# Side-chain replacements in a minibinder against a DUF3870 protein

The target is a DUF3870 domain-containing protein from Synergistaceae.

Target sequence: MEMNKKTLLFGGYSQFPQGTAGHEIFKYFGIGFVVDPESGEIVEVSSTFLSDLSSRFLSSAFVGKNIRDGGVGAGIKEFEARYFCKGKKTIIAAIIDAEKSYLNYLAQ

Starting minibinder: SKEEKKEEIRKELDKIRKAIINGEPMDYSATIDRLYLLAYRAGKLDDDGLIGFALRLLIIVKILKRRANQ

Here is the predicted structure of the unmutated complex.
Amino acid sequence: MEMNKKTLLFGGYSQFPQGTAGHEIFKYFGIGFVVDPESGEIVEVSSTFLSDLSSRFLSSAFVGKNIRDGGVGAGIKEFEARYFCKGKKTIIAAIIDAEKSYLNYLAQ
Amino acid sequence: SKEEKKEEIRKELDKIRKAIINGEPMDYSATIDRLYLLAYRAGKLDDDGLIGFALRLLIIVKILKRRANQ
Repeated sequence: MEMNKKTLLFGGYSQFPQGTAGHEIFKYFGIGFVVDPESGEIVEVSSTFLSDLSSRFLSSAFVGKNIRDGGVGAGIKEFEARYFCKGKKTIIAAIIDAEKSYLNYLAQ
Repeated sequence: SKEEKKEEIRKELDKIRKAIINGEPMDYSATIDRLYLLAYRAGKLDDDGLIGFALRLLIIVKILKRRANQ
């Protein structure tokens, strides 16, 4: 992957409930946090959102926040307060899964 | 057959993965569209491994597209 050599990508995935449109299409929602491992800053966010607008809105809640310093929780609060959709719980679960990927990286 | 369709998807995903790793020229918008289609087809085949593979590449190609536009 053509990533900045100073940054790492942490992915997270969560399955939509059976019987929902999200489950019927791909089963999963996916998110990626691009993090500066020296500072903990989230510098970029990518996701499996079909809508470019939704992708940009999701990114705006997290970019610039620090994953070491409660930034994922703060981003989730901002996202919950401002973005209204079906499947929001699945999206938040994928975000938490991506944070877990970062925590697993630290524990190595 | 179902297994032949899975193998076709796997080969396309491997080709995209290699293009990413090797830094090969890529039509990002077309590749994103293709990855959504491959994820959908993998879903119809109920192959979680292929779904996950397609979605991981999708996340990466979207990053590459955004950076190319900067």

All structures and effects on binding described here are inferred by computation, and none is measured.

## p.Lys62Met and p.Leu64Phe

The variant with p.Lys62Met and p.Leu64Phe, both in binder helix 3, ranks far lower than the starting design, which remains the parent. Lys62 hydrogen-bonds to the backbone of target Ser47 and Phe49, whereas methionine lacks the amino group and only grazes that segment. Position 64 makes no lasting target contact in either form, so the lost hydrogen bonds are the likelier cause.

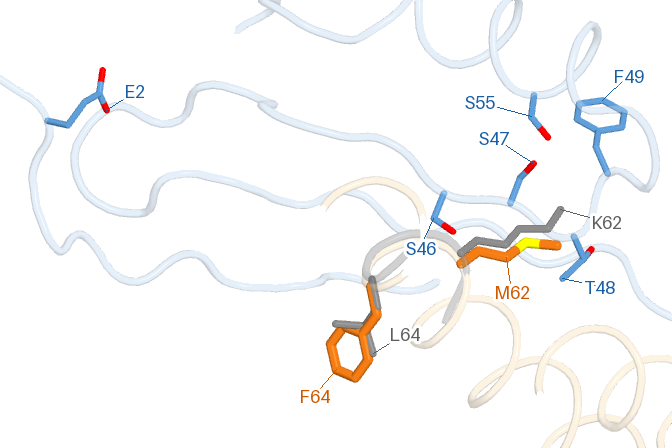
Replacements p.Lys62Met and p.Leu64Phe, with old side chains in gray, new ones in orange, and target Glu2, Ser46, Ser47, Thr48, Phe49 and Ser55 in blue. Here and below, any dashes link polar atoms that lie close in one sampled model; the text goes by what most predictions agree on, which may be fewer bonds.

## p.Leu55Phe and p.Arg66Ser

Together, p.Leu55Phe and p.Arg66Ser in helix 3 are predicted to strengthen binding, and both enter the parent. Phe55 keeps the leucine's contacts with target Tyr28 and Thr48 and also reaches Phe26, while binder Tyr36 gains contact with target Thr48. Ser66 hydrogen-bonds to target Glu44, giving up the arginine's salt bridge there and its bond to the Val45 backbone. Added aromatic packing plausibly explains the gain, although the two effects are not separated.

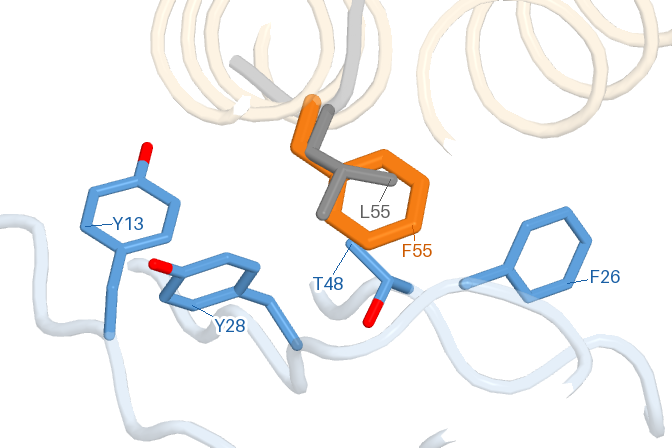
Replacement p.Leu55Phe with target Tyr13, Phe26, Tyr28 and Thr48.

## p.Tyr36Leu

With p.Tyr36Leu in helix 2, the modelled interface deteriorates sharply, and the parent is kept. Tyr36 lies against target Phe26, Thr48 and Leu50 and hydrogen-bonds to the backbone of Thr48 and Phe49. Leucine retains only the nonpolar contacts with Phe26 and Leu50. This parent therefore appears to depend on the tyrosine's reach and hydroxyl group to hold the target loop.

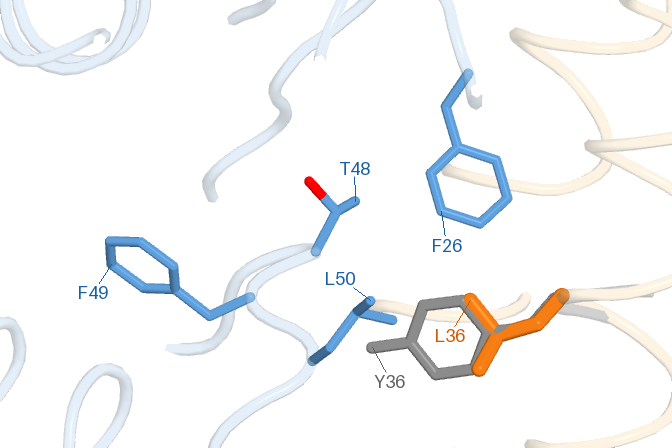
Replacement p.Tyr36Leu with target Phe26, Thr48, Phe49 and Leu50.

## p.Ala39Ile and p.Phe55Pro

Combining p.Ala39Ile in helix 2 with p.Phe55Pro puts the variant far behind in the prediction, so neither is retained. Ile39 touches target Phe26 as alanine does. Pro55 meets only target Tyr13, abandoning Phe26, Tyr28 and Thr48, and binder Asp48 loses its polar links to target Lys27 and Tyr28. Proline lacks a backbone NH, so it may disturb helix 3 as well as remove the aromatic packing.

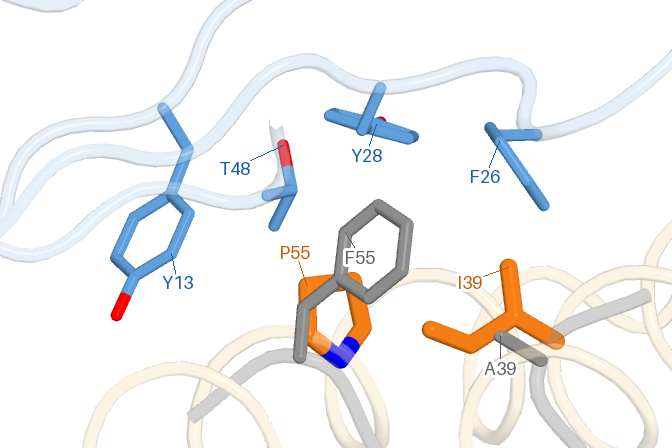
Replacements p.Phe55Pro and p.Ala39Ile beside target Tyr13, Phe26, Tyr28 and Thr48.

## p.Phe53Lys

The p.Phe53Lys variant ranks about level with the parent and is not carried forward. Neither side chain at this helix 3 position engages the target consistently, which probably explains why exchanging an aromatic ring for a charge matters so little.

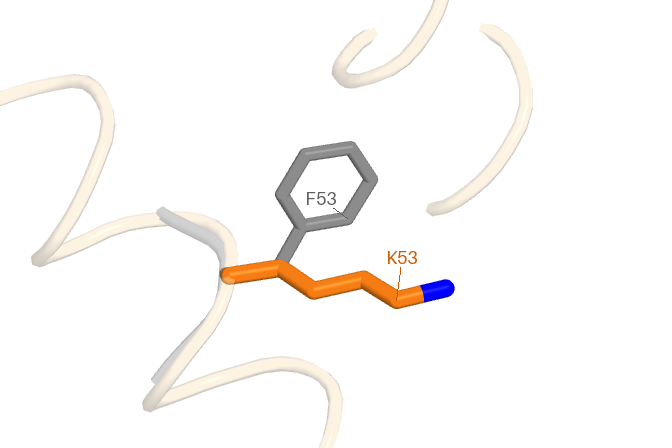
Replacement p.Phe53Lys, with no target residue near enough to be drawn.

## p.Ile51Trp and p.Ile59Asn

The helix 3 pair p.Ile51Trp and p.Ile59Asn is expected to hurt greatly and is discarded. In the parent, Ile51 rests on target Lys27 and Tyr28, while Ile59 sits among target Leu9, Tyr13, Gly30, Ile31, Ser47 and Thr48. The variant cannot be placed reliably on the target, so its contacts are unknown. Extra bulk at 51 and a polar amide in the largely nonpolar site around 59 are both possible causes.

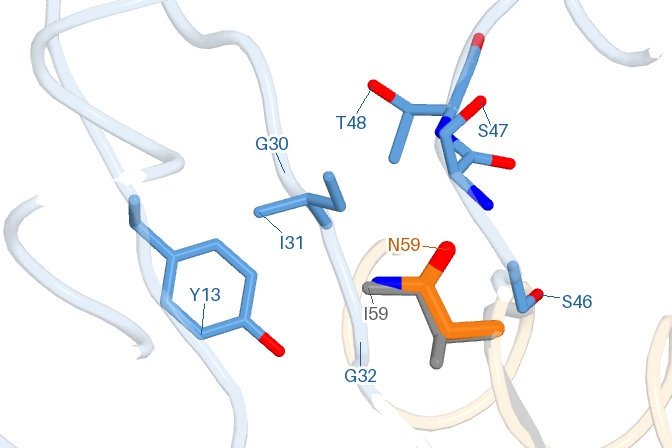
Replacement p.Ile59Asn, superimposed on the parent's pose, with target Tyr13, Gly30, Ile31, Gly32, Ser46, Ser47 and Thr48.

## p.Lys62Ser and p.Ile63Val

Introducing p.Lys62Ser and p.Ile63Val is predicted to weaken binding severely, and the parent stands. The binding geometry is too uncertain for contacts to be assigned. Serine is probably too short to reproduce the lysine's bonds to the backbone of target Ser47 and Phe49. Valine may cover less of the strand surface that Ile63 occupies at target Leu9, Val34, Glu44 and Ser46.

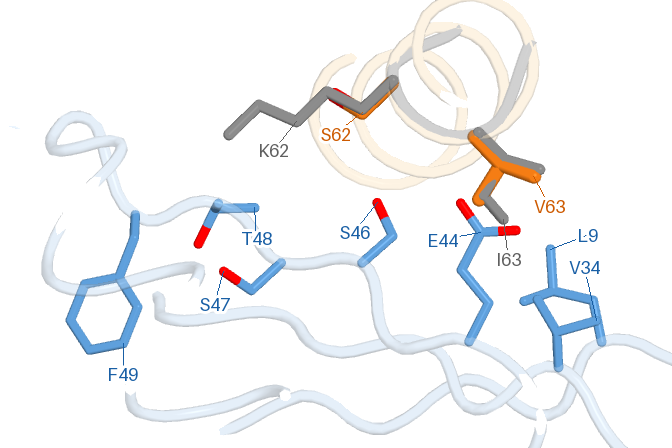
Replacements p.Ile63Val and p.Lys62Ser, overlaid on the parent's pose, with target Leu9, Val34, Glu44, Ser46, Ser47, Thr48 and Phe49.

## p.Gly43Asn and p.Arg56Glu

The modelled interface improves with p.Gly43Asn in helix 2 and p.Arg56Glu in helix 3, and this variant becomes the parent. Gly43 hardly reaches target Lys27, whereas Asn43 hydrogen-bonds to the backbone of target His23, Glu24 and Ile25 and leans on Phe26. Binder Lys44 also gains a bond to the target Glu24 backbone, although binder Ala39 loses contact with Phe26. Glu56 makes less contact with target Tyr13 than arginine does. The new bonds to the target helix are the likelier source of the gain, but neither replacement is tested alone.

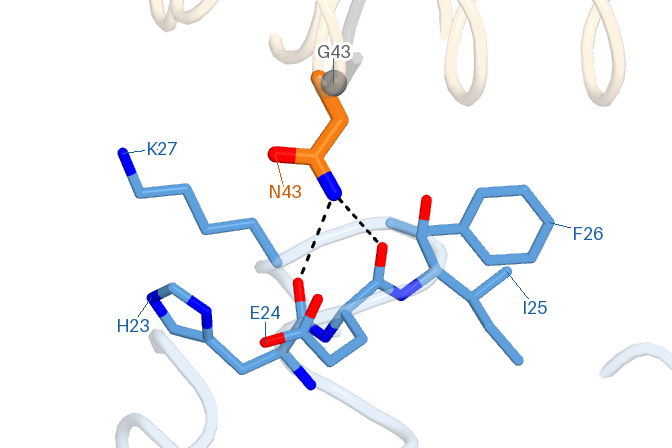
Replacement p.Gly43Asn with target His23, Glu24, Ile25, Phe26 and Lys27.

## p.Gly52Ile

On its own, p.Gly52Ile comes out ahead in the prediction and is carried forward. Glycine at this helix 3 position has no persistent target contact, while isoleucine lies against target Tyr13 and Tyr28. The branched hydrocarbon seems to fill vacant space beside these rings, and it may also favor the helix more than glycine does.

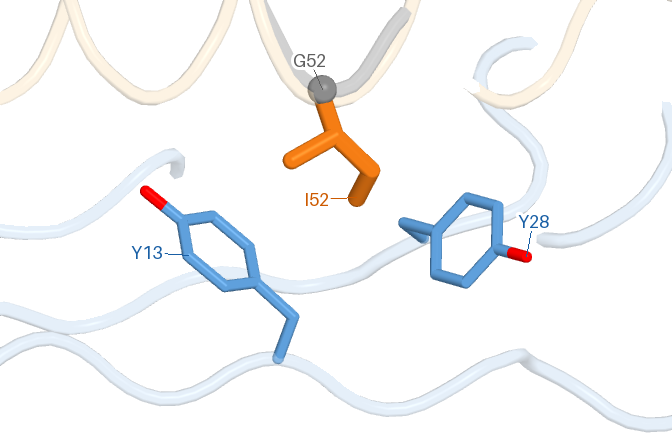
Replacement p.Gly52Ile beside target Tyr13 and Tyr28.

## p.Arg67Ala

Predicted binding is essentially unchanged by p.Arg67Ala, and the parent keeps its arginine. Near the end of helix 3, Arg67 forms a salt bridge with target Glu44 and a hydrogen bond with target Thr7. Alanine makes neither, suggesting that these links contribute little overall, perhaps because water competes for the same groups.

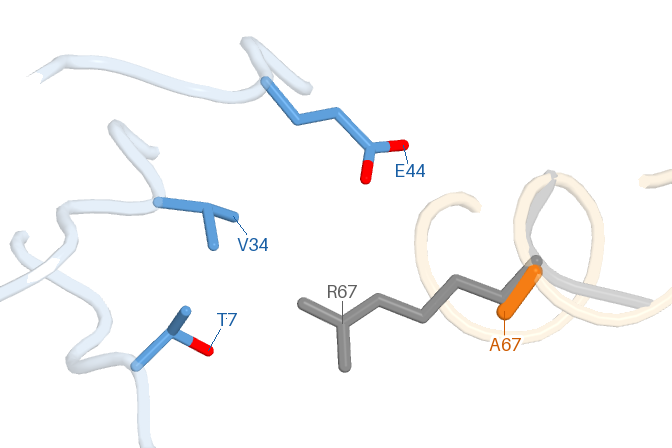
Replacement p.Arg67Ala with target Thr7, Val34 and Glu44.

## p.Glu56Tyr and p.Ile59Tyr

A variant carrying p.Glu56Tyr and p.Ile59Tyr ranks much lower and is dropped. Position 56 shifts its contact from target Tyr13 to Leu9. Tyr59 loses target Thr48 but reaches Gly32 and hydrogen-bonds to the backbone of Gly12 and Ile31. Nearby, binder Ile52 separates from target Tyr28, and binder Ile63 from target Leu9. The new rings may displace neighboring packing, though the contacts alone do not explain so large a decline.

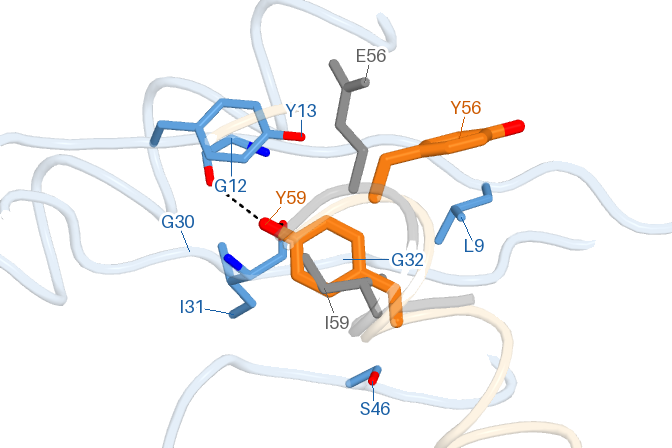
Replacements p.Ile59Tyr and p.Glu56Tyr with target Leu9, Gly12, Tyr13, Gly30, Ile31, Gly32 and Ser46.

## p.Ile51Trp

Alone, p.Ile51Trp is predicted to weaken binding greatly, so isoleucine stays. Tryptophan still touches target Lys27 and Tyr28 and extends to Phe26. However, binder Tyr40 and Asn43 lose their packing against Phe26, as does binder Asp48 against Lys27. The large indole appears to crowd a site that its neighbors already cover.

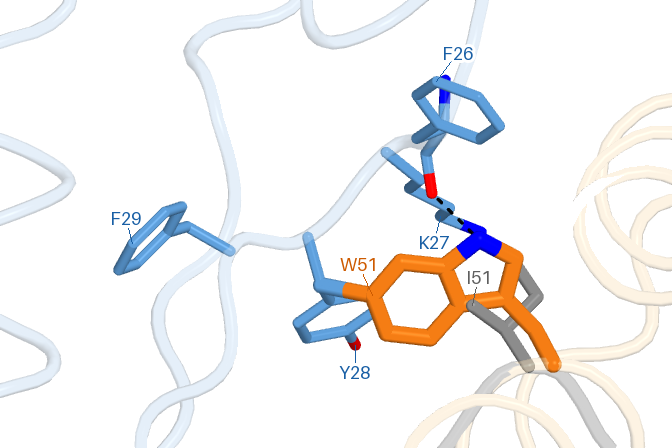
Replacement p.Ile51Trp beside target Phe26, Lys27, Tyr28 and Phe29.

## p.Asn43Phe and p.Ile51Gln

With p.Asn43Phe and p.Ile51Gln, the variant falls far behind in the prediction and is set aside. Phe43 spreads over target His23 through Lys27 but cannot make the asparagine's hydrogen bonds. Gln51 bonds to the backbone of target Phe26 in place of packing against Lys27 and Tyr28, and binder Tyr40 loses target Ile25. The result is consistent with a preference for polar bonding at 43 and compact nonpolar packing at 51, although either change could dominate.

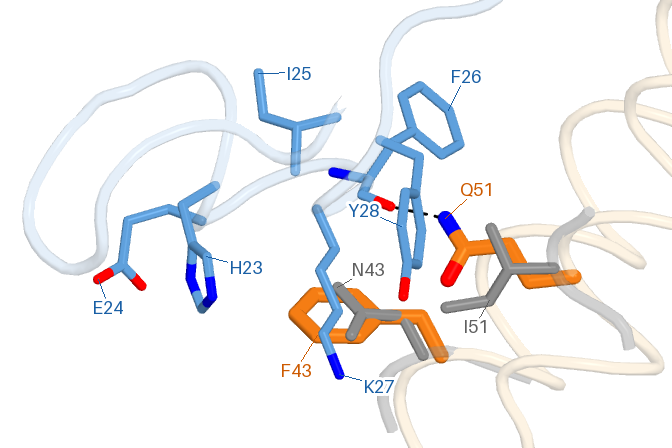
Replacements p.Asn43Phe and p.Ile51Gln with target His23, Glu24, Ile25, Phe26, Lys27 and Tyr28.

## p.Phe55Asn

The replacement p.Phe55Asn is expected to hurt and is not adopted. Asn55 keeps target Thr48 but no longer reaches Phe26 or Tyr28, and binder Tyr40 also loses Phe26. This isolated change supports the inference that position 55 benefits from a nonpolar side chain large enough to span those target rings.

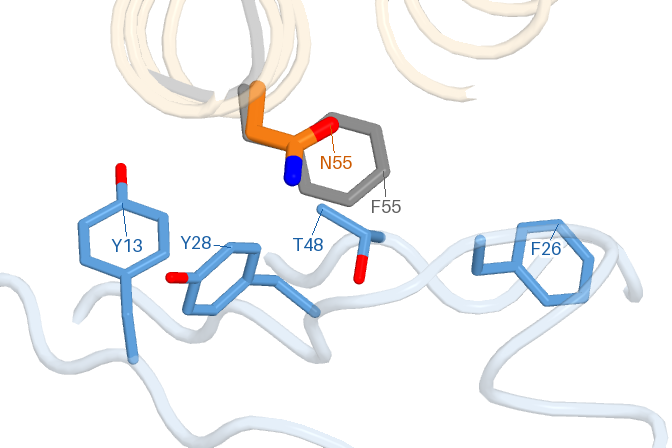
Replacement p.Phe55Asn with target Tyr13, Phe26, Tyr28 and Thr48.

## p.Tyr36Leu and p.Ser66Arg

Pairing p.Tyr36Leu with p.Ser66Arg leaves the ranking about the same, and the parent is retained. Leu36 again forfeits the bonds to the backbone of target Thr48 and Phe49. Arg66 restores the salt bridge to target Glu44 and the bond to the Val45 backbone. Binder Ala39, Ile60 and Leu64 gain contact with target Phe26, Leu9 and Met1, respectively, while binder Ile63 loses target Leu9 and Val34.

The arginine may offset the large penalty seen earlier for p.Tyr36Leu. Alternatively, the replacements acquired since then may make Tyr36 less important.

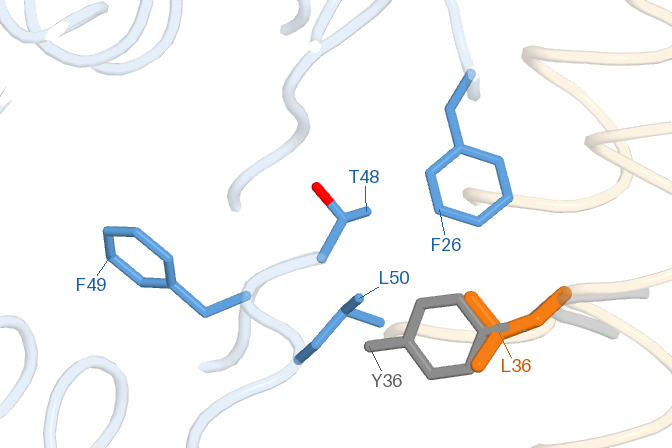
Replacement p.Tyr36Leu beside target Phe26, Thr48, Phe49 and Leu50.

## p.Asp48Phe and p.Gln70His

The modelled interface deteriorates with p.Asp48Phe in helix 3 and p.Gln70His at the C terminus, and neither is kept. Asp48 forms a salt bridge with target Lys27 and a hydrogen bond with Tyr28, whereas phenylalanine simply rests against Tyr28. Position 70 loses only a glancing contact with target Glu2, so removal of the carboxylate is the more probable cause.

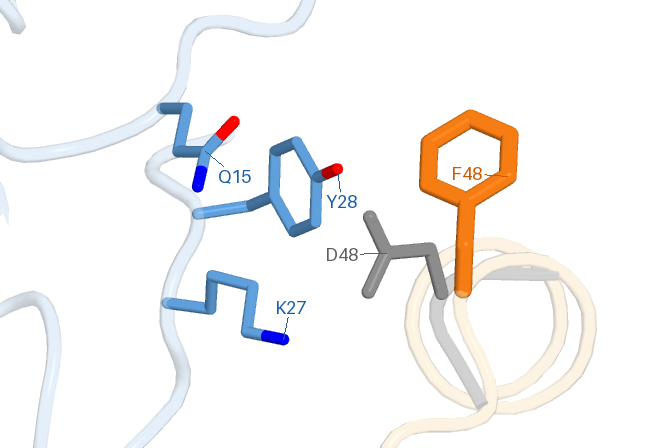
Replacement p.Asp48Phe with target Gln15, Lys27 and Tyr28.

## The resulting design

The best design carries p.Gly43Asn, p.Gly52Ile, p.Leu55Phe, p.Arg56Glu and p.Arg66Ser. It ranks far higher than the starting design, and its interface is predicted with confidence.

Final minibinder: SKEEKKEEIRKELDKIRKAIINGEPMDYSATIDRLYLLAYRANKLDDDGLIIFAFELLIIVKILKSRANQ

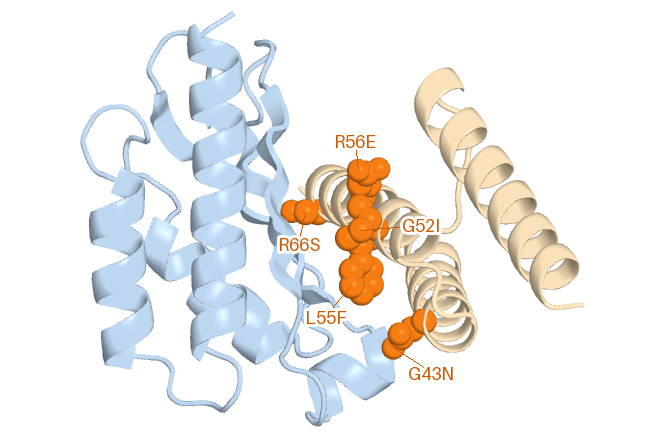
The whole final complex, with the target in pale blue, the binder in pale orange and side chains that differ from the start as orange spheres.

## What the predictions favor against this target

The predictions favor a closely fitted nonpolar face on binder helix 3. Single replacements support Ile51 against target Lys27 and Tyr28, Ile52 against Tyr13 and Tyr28, and Phe55 across Phe26, Tyr28 and Thr48. Binder Ile59 and Ile63 continue this face over the target strands, although their support comes only from paired replacements. From helix 2, Tyr40 covers target Ile25 and Phe26.

Around this face, the favored side chains hydrogen-bond to the target backbone: Asn43 at His23 to Ile25, Tyr36 at Thr48 and Phe49, and Lys62 at Ser47 and Phe49. An acidic residue at binder position 48 complements target Lys27. Of these, only Tyr36 is tested alone, and its loss is tolerated in a later variant carrying Arg66. Binder positions 53 and 67 accept the replacements tried.

The predictions argue against tryptophan at binder position 51 and asparagine at 55 and, with less certain attribution, against proline at 55, asparagine or tyrosine at 59, and nonpolar replacements at 43, 48 or 62. Variants with bulkier side chains can touch more of the target and still rank far lower, so added bulk looks most useful where it fills vacant space and preserves neighboring contacts.